# Mutating a minibinder against an INTS6/SAGE1/DDX26B/CT45 C-terminal domain

The site posed a mixed chemical problem: its exposed phenylalanines offered nonpolar surface, but they lay among positively charged arginines and lysines, partly on loops. The target was an INTS6/SAGE1/DDX26B/CT45 C-terminal domain-containing protein from Boreoeutheria, and the binder was a 92-residue helical minibinder. All structures and changes in binding were computed from modelled interfaces, and none was measured.

Target sequence: MPMVAVVPDPFPQSIEEINVGIKHQLMKEVRQFGRKYEKIFKLLEEVRGPVEVKKQFVEFTIKEAARFKRRDLIKHLEKILEKTGSGN

Starting binder sequence: SLIRDAKREAKKIVKEFKKLAKEYRSKLNKADDKKEIKKLLKEARNKLQKIHNKLAIVIDILGDKKDKDVDNLLDDMNDFGNFLDDKEEAAQ

The binder initially met target F33 and F68 with its second and third helices, while its acidic residues paired with target R35, K36, R67 and K69. Each design was made from, and compared with, the best one so far, called the working design. Mutation positions refer to the binder.

## I to L at position 59

Binder I59, in the second helix, rested against target F68. With leucine in its place, predicted binding was essentially unchanged, and the starting sequence remained the working design. L59 also reached F68, suggesting that either isomer could cover the ring, although binder N78 lost contact with target F33.

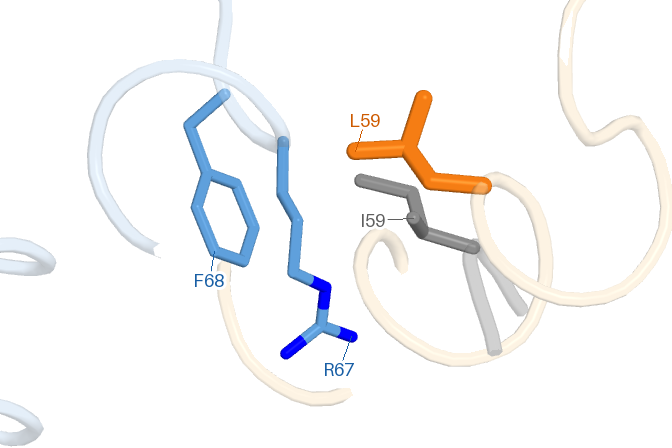
I to L at position 59 beside target R67 and F68, with the old side chain gray, the new one orange and target residues blue. Only one of the repeated predictions is pictured each time, with dashes for its possible hydrogen bonds; only those that persist from model to model count as bonds in the text.

## I to L at position 59, D to L at position 60 and E to R at position 88

Binder I59 touched target F68, while D60 and E88 formed salt bridges with target R67 and K36, respectively. The predicted effect was negative, and the design was dropped. No reliable complex was modelled. Since L59 alone had been tolerated, the likelier cause was the loss of acidic groups facing a basic surface.

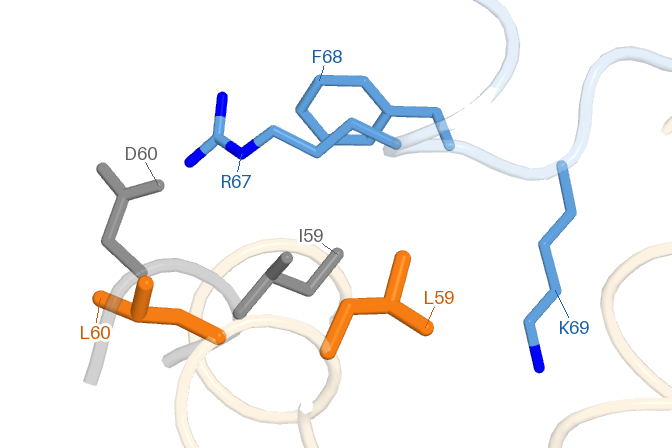
I to L at position 59 and D to L at position 60, with target R67, F68 and K69.

## N to W at position 78, D to E at position 85 and E to W at position 89

In the binder's third helix, N78 touched target F33, D85 contacted target R35 and K36, and E89 paired with R35. Predicted binding was improved, and this became the working design.

W78 lay against target F33 and R70 and hydrogen-bonded to the backbone of target F68. E85 kept a hydrogen bond to the R35 backbone and added a salt bridge, whereas W89 made no lasting contact. Binder Q49 also gained hydrogen bonds to the target backbone. The broad indole and longer acid plausibly helped, but their contributions were not separated.

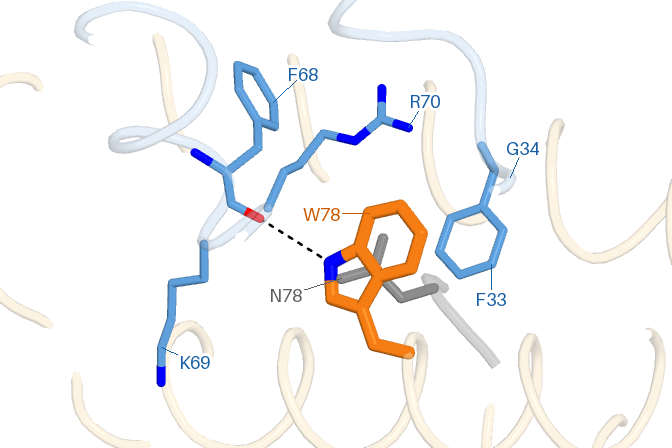
N to W at position 78, with target F33, G34, F68, K69 and R70.

## Q to F at position 49

Binder Q49, in the second helix, lay against target Q32 and hydrogen-bonded to the backbone of target R31 and F33. Phenylalanine sharply reduced predicted binding and was rejected. The complex could not be placed with confidence, probably because a bulky ring could not replace the amide's hydrogen bonds.

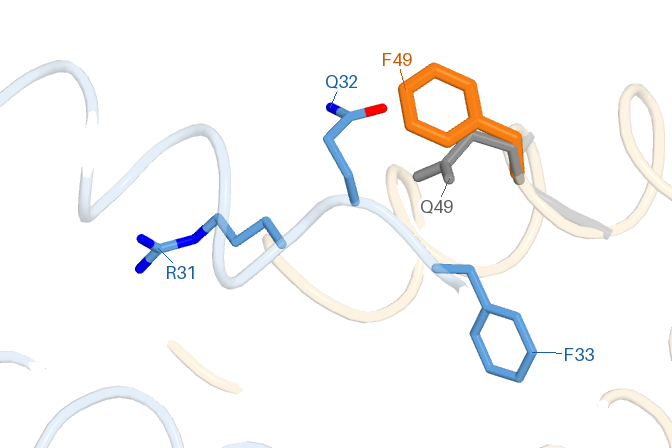
Q to F at position 49, overlaid on the working design's pose, with target R31, Q32 and F33.

## G to V at position 81 and E to Y at position 88

Neither G81 nor E88, both in the binder's third helix, consistently touched the target. The predicted effect was negative, so neither mutation was kept. V81 reached target F33 and Y88 stayed clear, while binder E85 lost its hydrogen bond to the target R35 backbone. Branched valine may have fitted poorly in the helix.

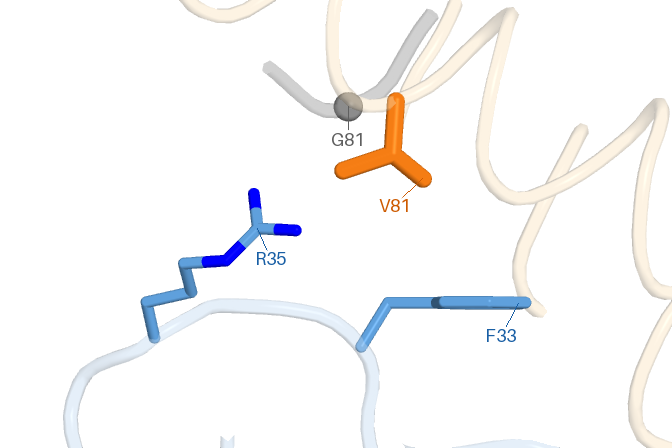
G to V at position 81, with target F33 and R35.

## I to L at position 59, D to E at position 71 and E to S at position 85

Binder I59 contacted target F68, D71 paired with target K69, and E85 held target R35 through both charge and backbone. Predicted binding was greatly reduced, and the design was discarded. No dependable pose emerged. Serine's lack of charge and reach was a plausible cause, though the longer acid at 71 may have contributed.

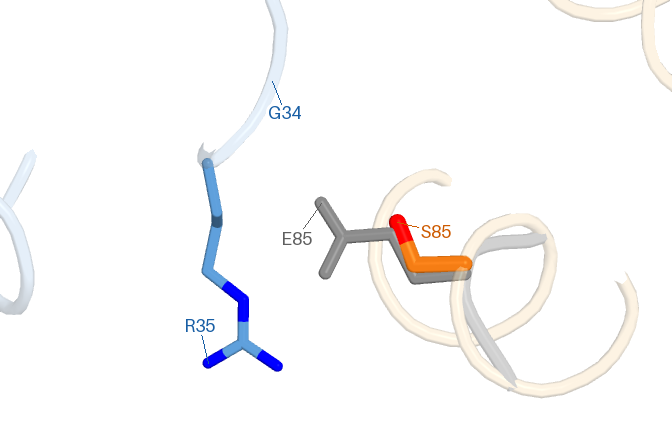
E to S at position 85, overlaid on the working design's pose, with target G34 and R35.

## N to D at position 82

Binder N82, in the third helix, hydrogen-bonded to target R35. Aspartate improved predicted binding and entered the working design.

The hydrogen bond became a salt bridge, so adding charge with almost no change in shape was the likely benefit. Binder E85 retained only its salt bridge to R35, while binder A56 and I59 gained contacts with target R31 and R67, respectively.

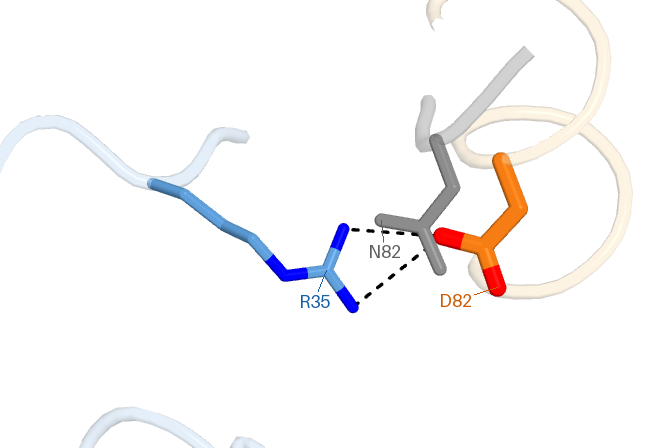
N to D at position 82, with target R35.

## L to V at position 48 and G to Q at position 81

Binder L48 sat against target F33 from the second helix, and G81 only grazed it from the third. The predicted effect was positive, and both mutations were carried forward.

V48 preserved the contact and Q81 now lay against the ring too. Glutamine may have filled the gap while suiting the helix better than glycine or valine, but neither mutation was tested alone.

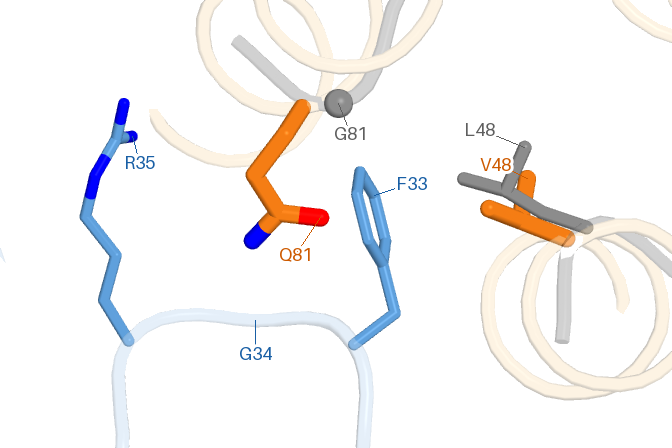
L to V at position 48 and G to Q at position 81, with target F33, G34 and R35.

## W to E at position 78

Binder W78 by now spanned target F33, G34, R35 and R70 and hydrogen-bonded to the backbone of target F68 and K69. Glutamate reduced predicted binding, so tryptophan stayed.

E78 formed a salt bridge with R35 and hydrogen bonds to the backbone of target R71 and D72, but left F33. Binder A56 and I59 also lost their arginine contacts. Favorable charge apparently could not replace the indole's broad coverage.

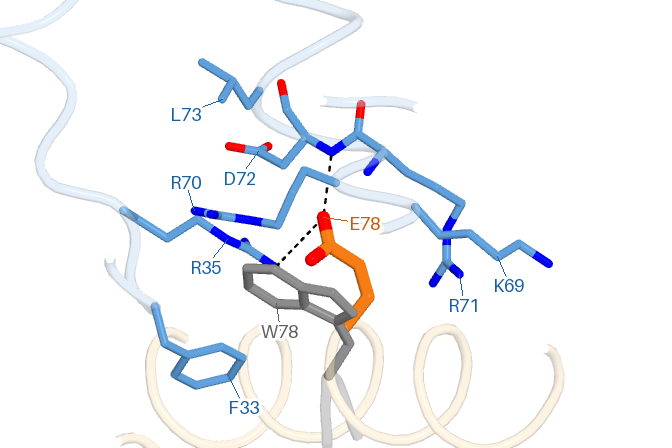
W to E at position 78, with target F33, R35, K69, R70, R71, D72 and L73.

## A to E at position 56 and D to N at position 60

Binder A56 touched target R31 and F68, and D60 paired with target R31 and R67 despite lying near target E64. The predicted effect was strongly negative, and both mutations were rejected.

E56 gained a salt bridge to R31, but N60 made only a hydrogen bond to R67, and binder Q49 lost its bond to the R31 backbone. The acid was probably better placed at 60 than beside the F68 ring.

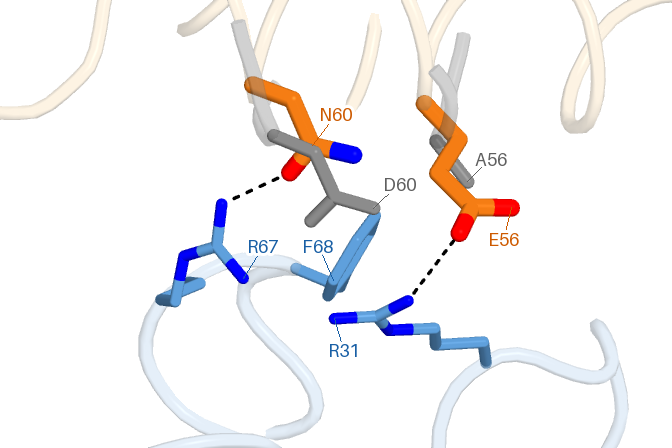
A to E at position 56 and D to N at position 60, with target R31, R67 and F68.

## D to Q at position 75 and E to Q at position 85

Binder D75 formed salt bridges with target K69 and R71, as E85 did with target R35. With both neutralized, predicted binding was markedly reduced, and the design was set aside. Q75 only brushed R71, Q85 scarcely reached R35, and binder W78 lost its bond to the K69 backbone. Polarity without charge seemed insufficient.

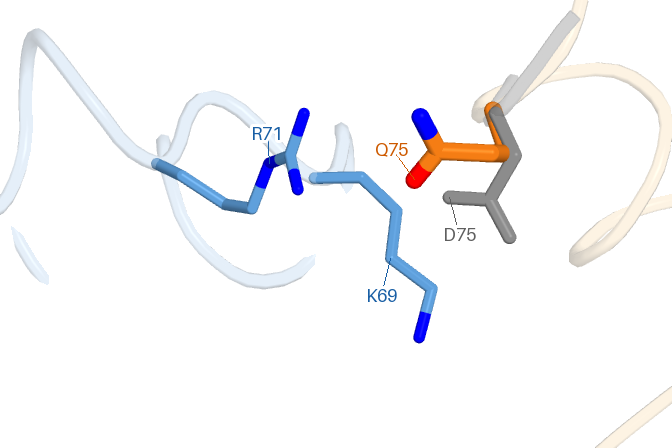
D to Q at position 75, with target K69 and R71.

## D to A at position 60, D to G at position 71 and Q to I at position 81

Binder D60 paired with target R31 and R67, D71 paired with target K69, and Q81 touched target F33. A large negative effect was predicted, and the working design stood.

A60 hardly reached R67, G71 bonded to K69 only through its own backbone, and I81 still met F33. Lost salt bridges were a likely cause, though branching at 81 may also have mattered.

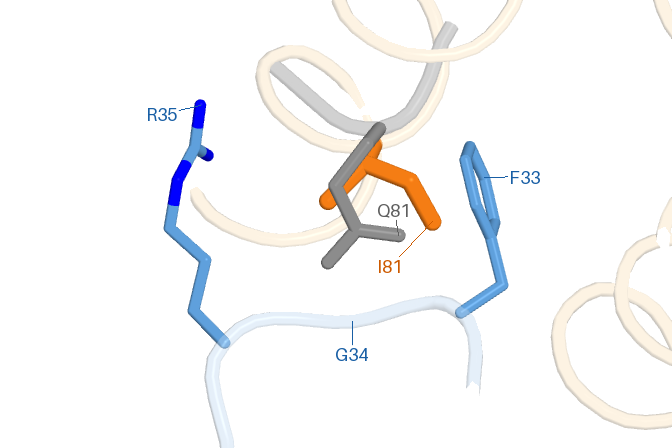
Q to I at position 81, with target F33, G34 and R35.

## Q to Y at position 49 and Q to R at position 81

Binder Q49 bonded to the backbone of target R31 and F33, while Q81 lay against the F33 ring. Predicted binding was strongly reduced, and neither mutation was retained.

Y49 made no persistent contact, and binder H52 and A56 separated from R31. R81 still touched F33 but added positive charge to the face meeting a basic site. The result at 49 echoed phenylalanine, suggesting again that the amide mattered.

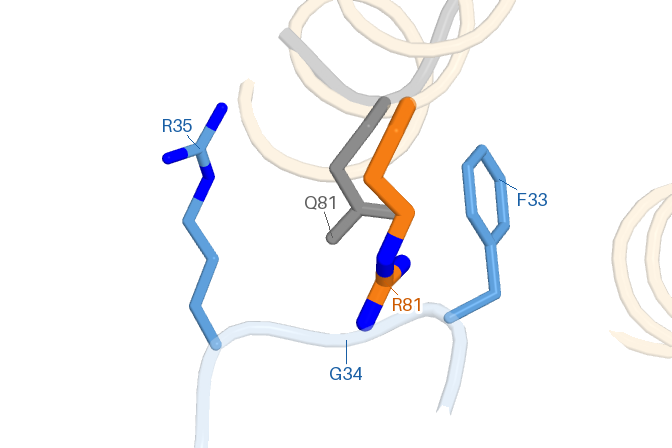
Q to R at position 81, with target F33, G34 and R35.

## D to L at position 75

Binder D75, in the third helix, paired with target K69 and R71. The predicted effect of leucine was negative, so aspartate remained. L75 made only glancing contact with K69. As with glutamine, the salt bridges disappeared, and this single mutation pointed more directly to a need for charge.

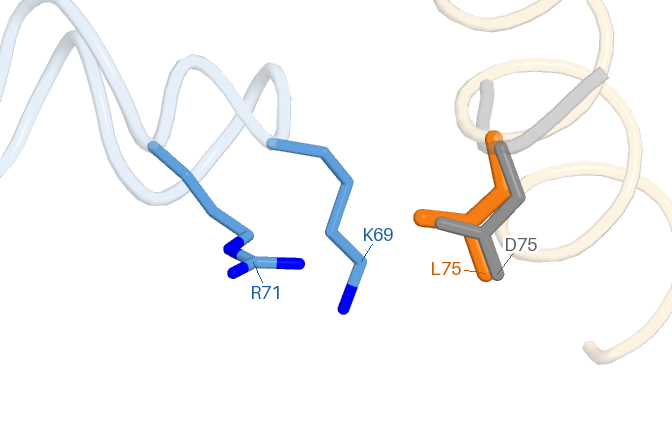
D to L at position 75, with target K69 and R71.

## H to A at position 52, A to F at position 56 and W to N at position 78

Binder H52 contacted target R31, F33 and F68, A56 met R31 and F68, and W78 spanned the target loops. The combination reduced predicted binding and was not adopted.

A52 touched only F33, and F56 reached no new partners. N78 touched target R71 and bonded to the target K69 backbone but left F33, and binder E85 lost its salt bridge. The added ring probably could not offset the rings removed.

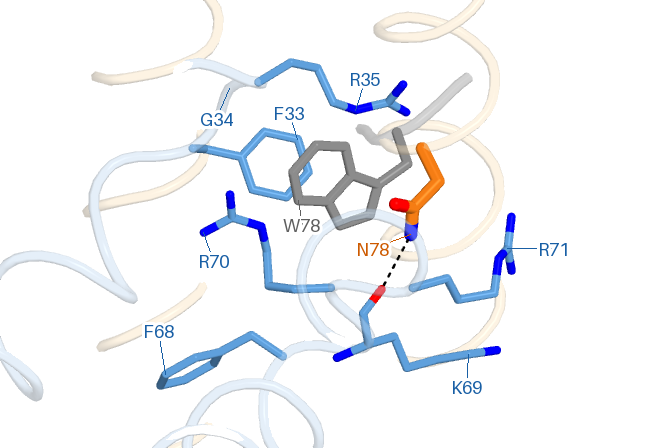
W to N at position 78, with target F33, G34, R35, F68, K69, R70 and R71.

## I to K at position 59, D to Y at position 82 and E to D at position 85

Binder I59 lay against target R67 and F68, while D82 and E85 both paired with target R35. The predicted effect was strongly negative, and the design was abandoned.

K59 kept those contacts and added a hydrogen bond to the R67 backbone, but put like charges together. Y82 made no stable contact, and the shorter D85 hardly reached R35. Leaving R35 unpaired probably explained much of the loss.

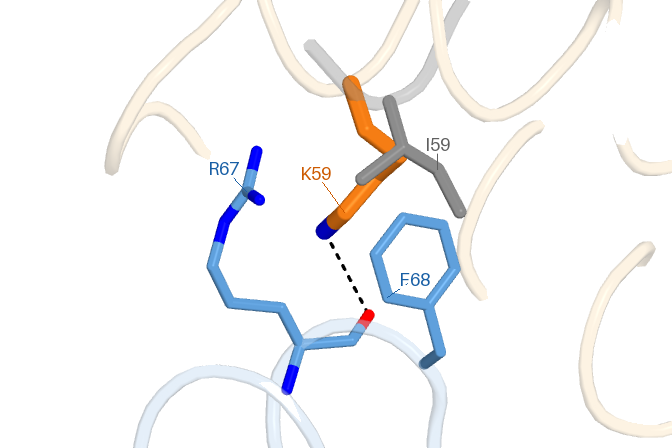
I to K at position 59, with target R67 and F68.

## Q to M at position 49, D to E at position 60 and D to F at position 82

Binder Q49 bonded to the target backbone, D60 paired with target R31 and R67, and D82 paired with target R35. Predicted binding was greatly reduced, leaving the working design in place.

M49 lost contact, E60 paired only with R31, and F82 lay against R35 without a salt bridge. Each mutation removed a polar interaction, so any could have contributed.

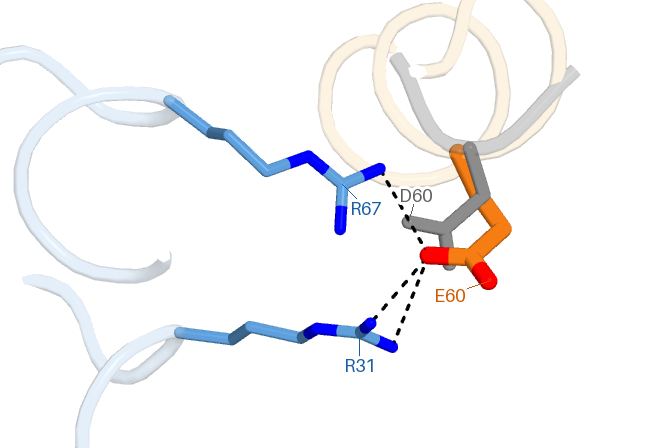
D to E at position 60, with target R31 and R67.

## D to Q at position 71

Binder D71, in the third helix, lay against target K69 and formed a salt bridge with it. With glutamine, predicted binding was about unchanged, and aspartate was retained. Q71 still touched K69, which binder W78 now also contacted. The salt bridge appeared dispensable, perhaps because binder D75 paired with the same lysine.

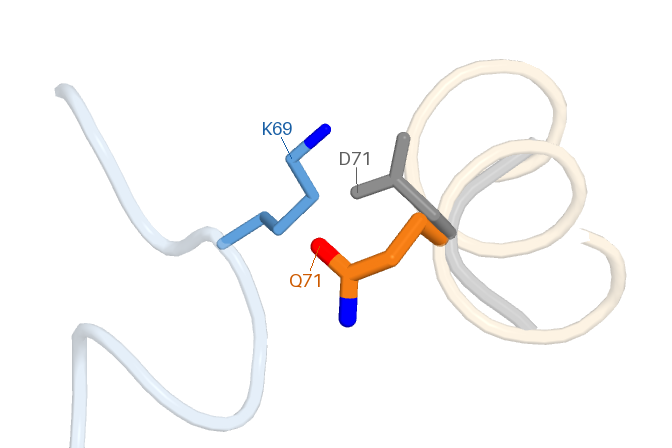
D to Q at position 71, with target K69.

## The final design and what the target wanted

The best design was the one obtained with L to V at position 48 and G to Q at position 81, and it also carried W78, D82, E85 and W89. Its predicted binding was greatly improved over the start, and its interface was modelled with confidence.

Final binder sequence: SLIRDAKREAKKIVKEFKKLAKEYRSKLNKADDKKEIKKLLKEARNKVQKIHNKLAIVIDILGDKKDKDVDNLLDDMWDFQDFLEDKEWAAQ

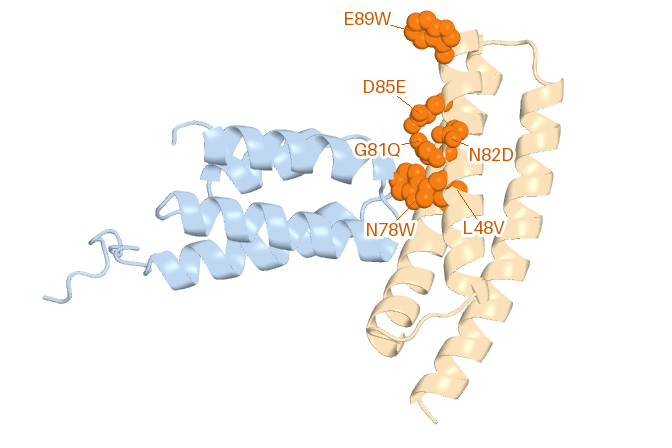
The final complex, with the target pale blue, the binder pale orange and side chains differing from the start as orange spheres.

The predictions favored close coverage of target F33 and F68, supplied by binder V48, H52, A56, I59, L74, M77, W78 and Q81. Position 78 did best with a broad aromatic side chain spanning the loops, and position 59 accepted isoleucine or leucine. Position 49 favored glutamine, whose amide reached the target backbone.

Around this core, the predictions favored precisely placed acids: binder D60 for target R31 and R67, D75 for target K69 and R71, and D82 and E85 for target R35. Single mutations supported the charges at 75 and 82, whereas the evidence at 60 and 85 came from combinations. The charge at 71 was optional, and W89 had no evident interface role.

The changes to avoid, on these predictions, were aromatic or nonpolar residues at 49, replacement of W78 with a smaller polar residue, and neutralization of the key acids. Changing acid length at 60 or 85, enlarging A56 and adding positive charge to the binding face were also disfavored, though only ever tested alongside other mutations.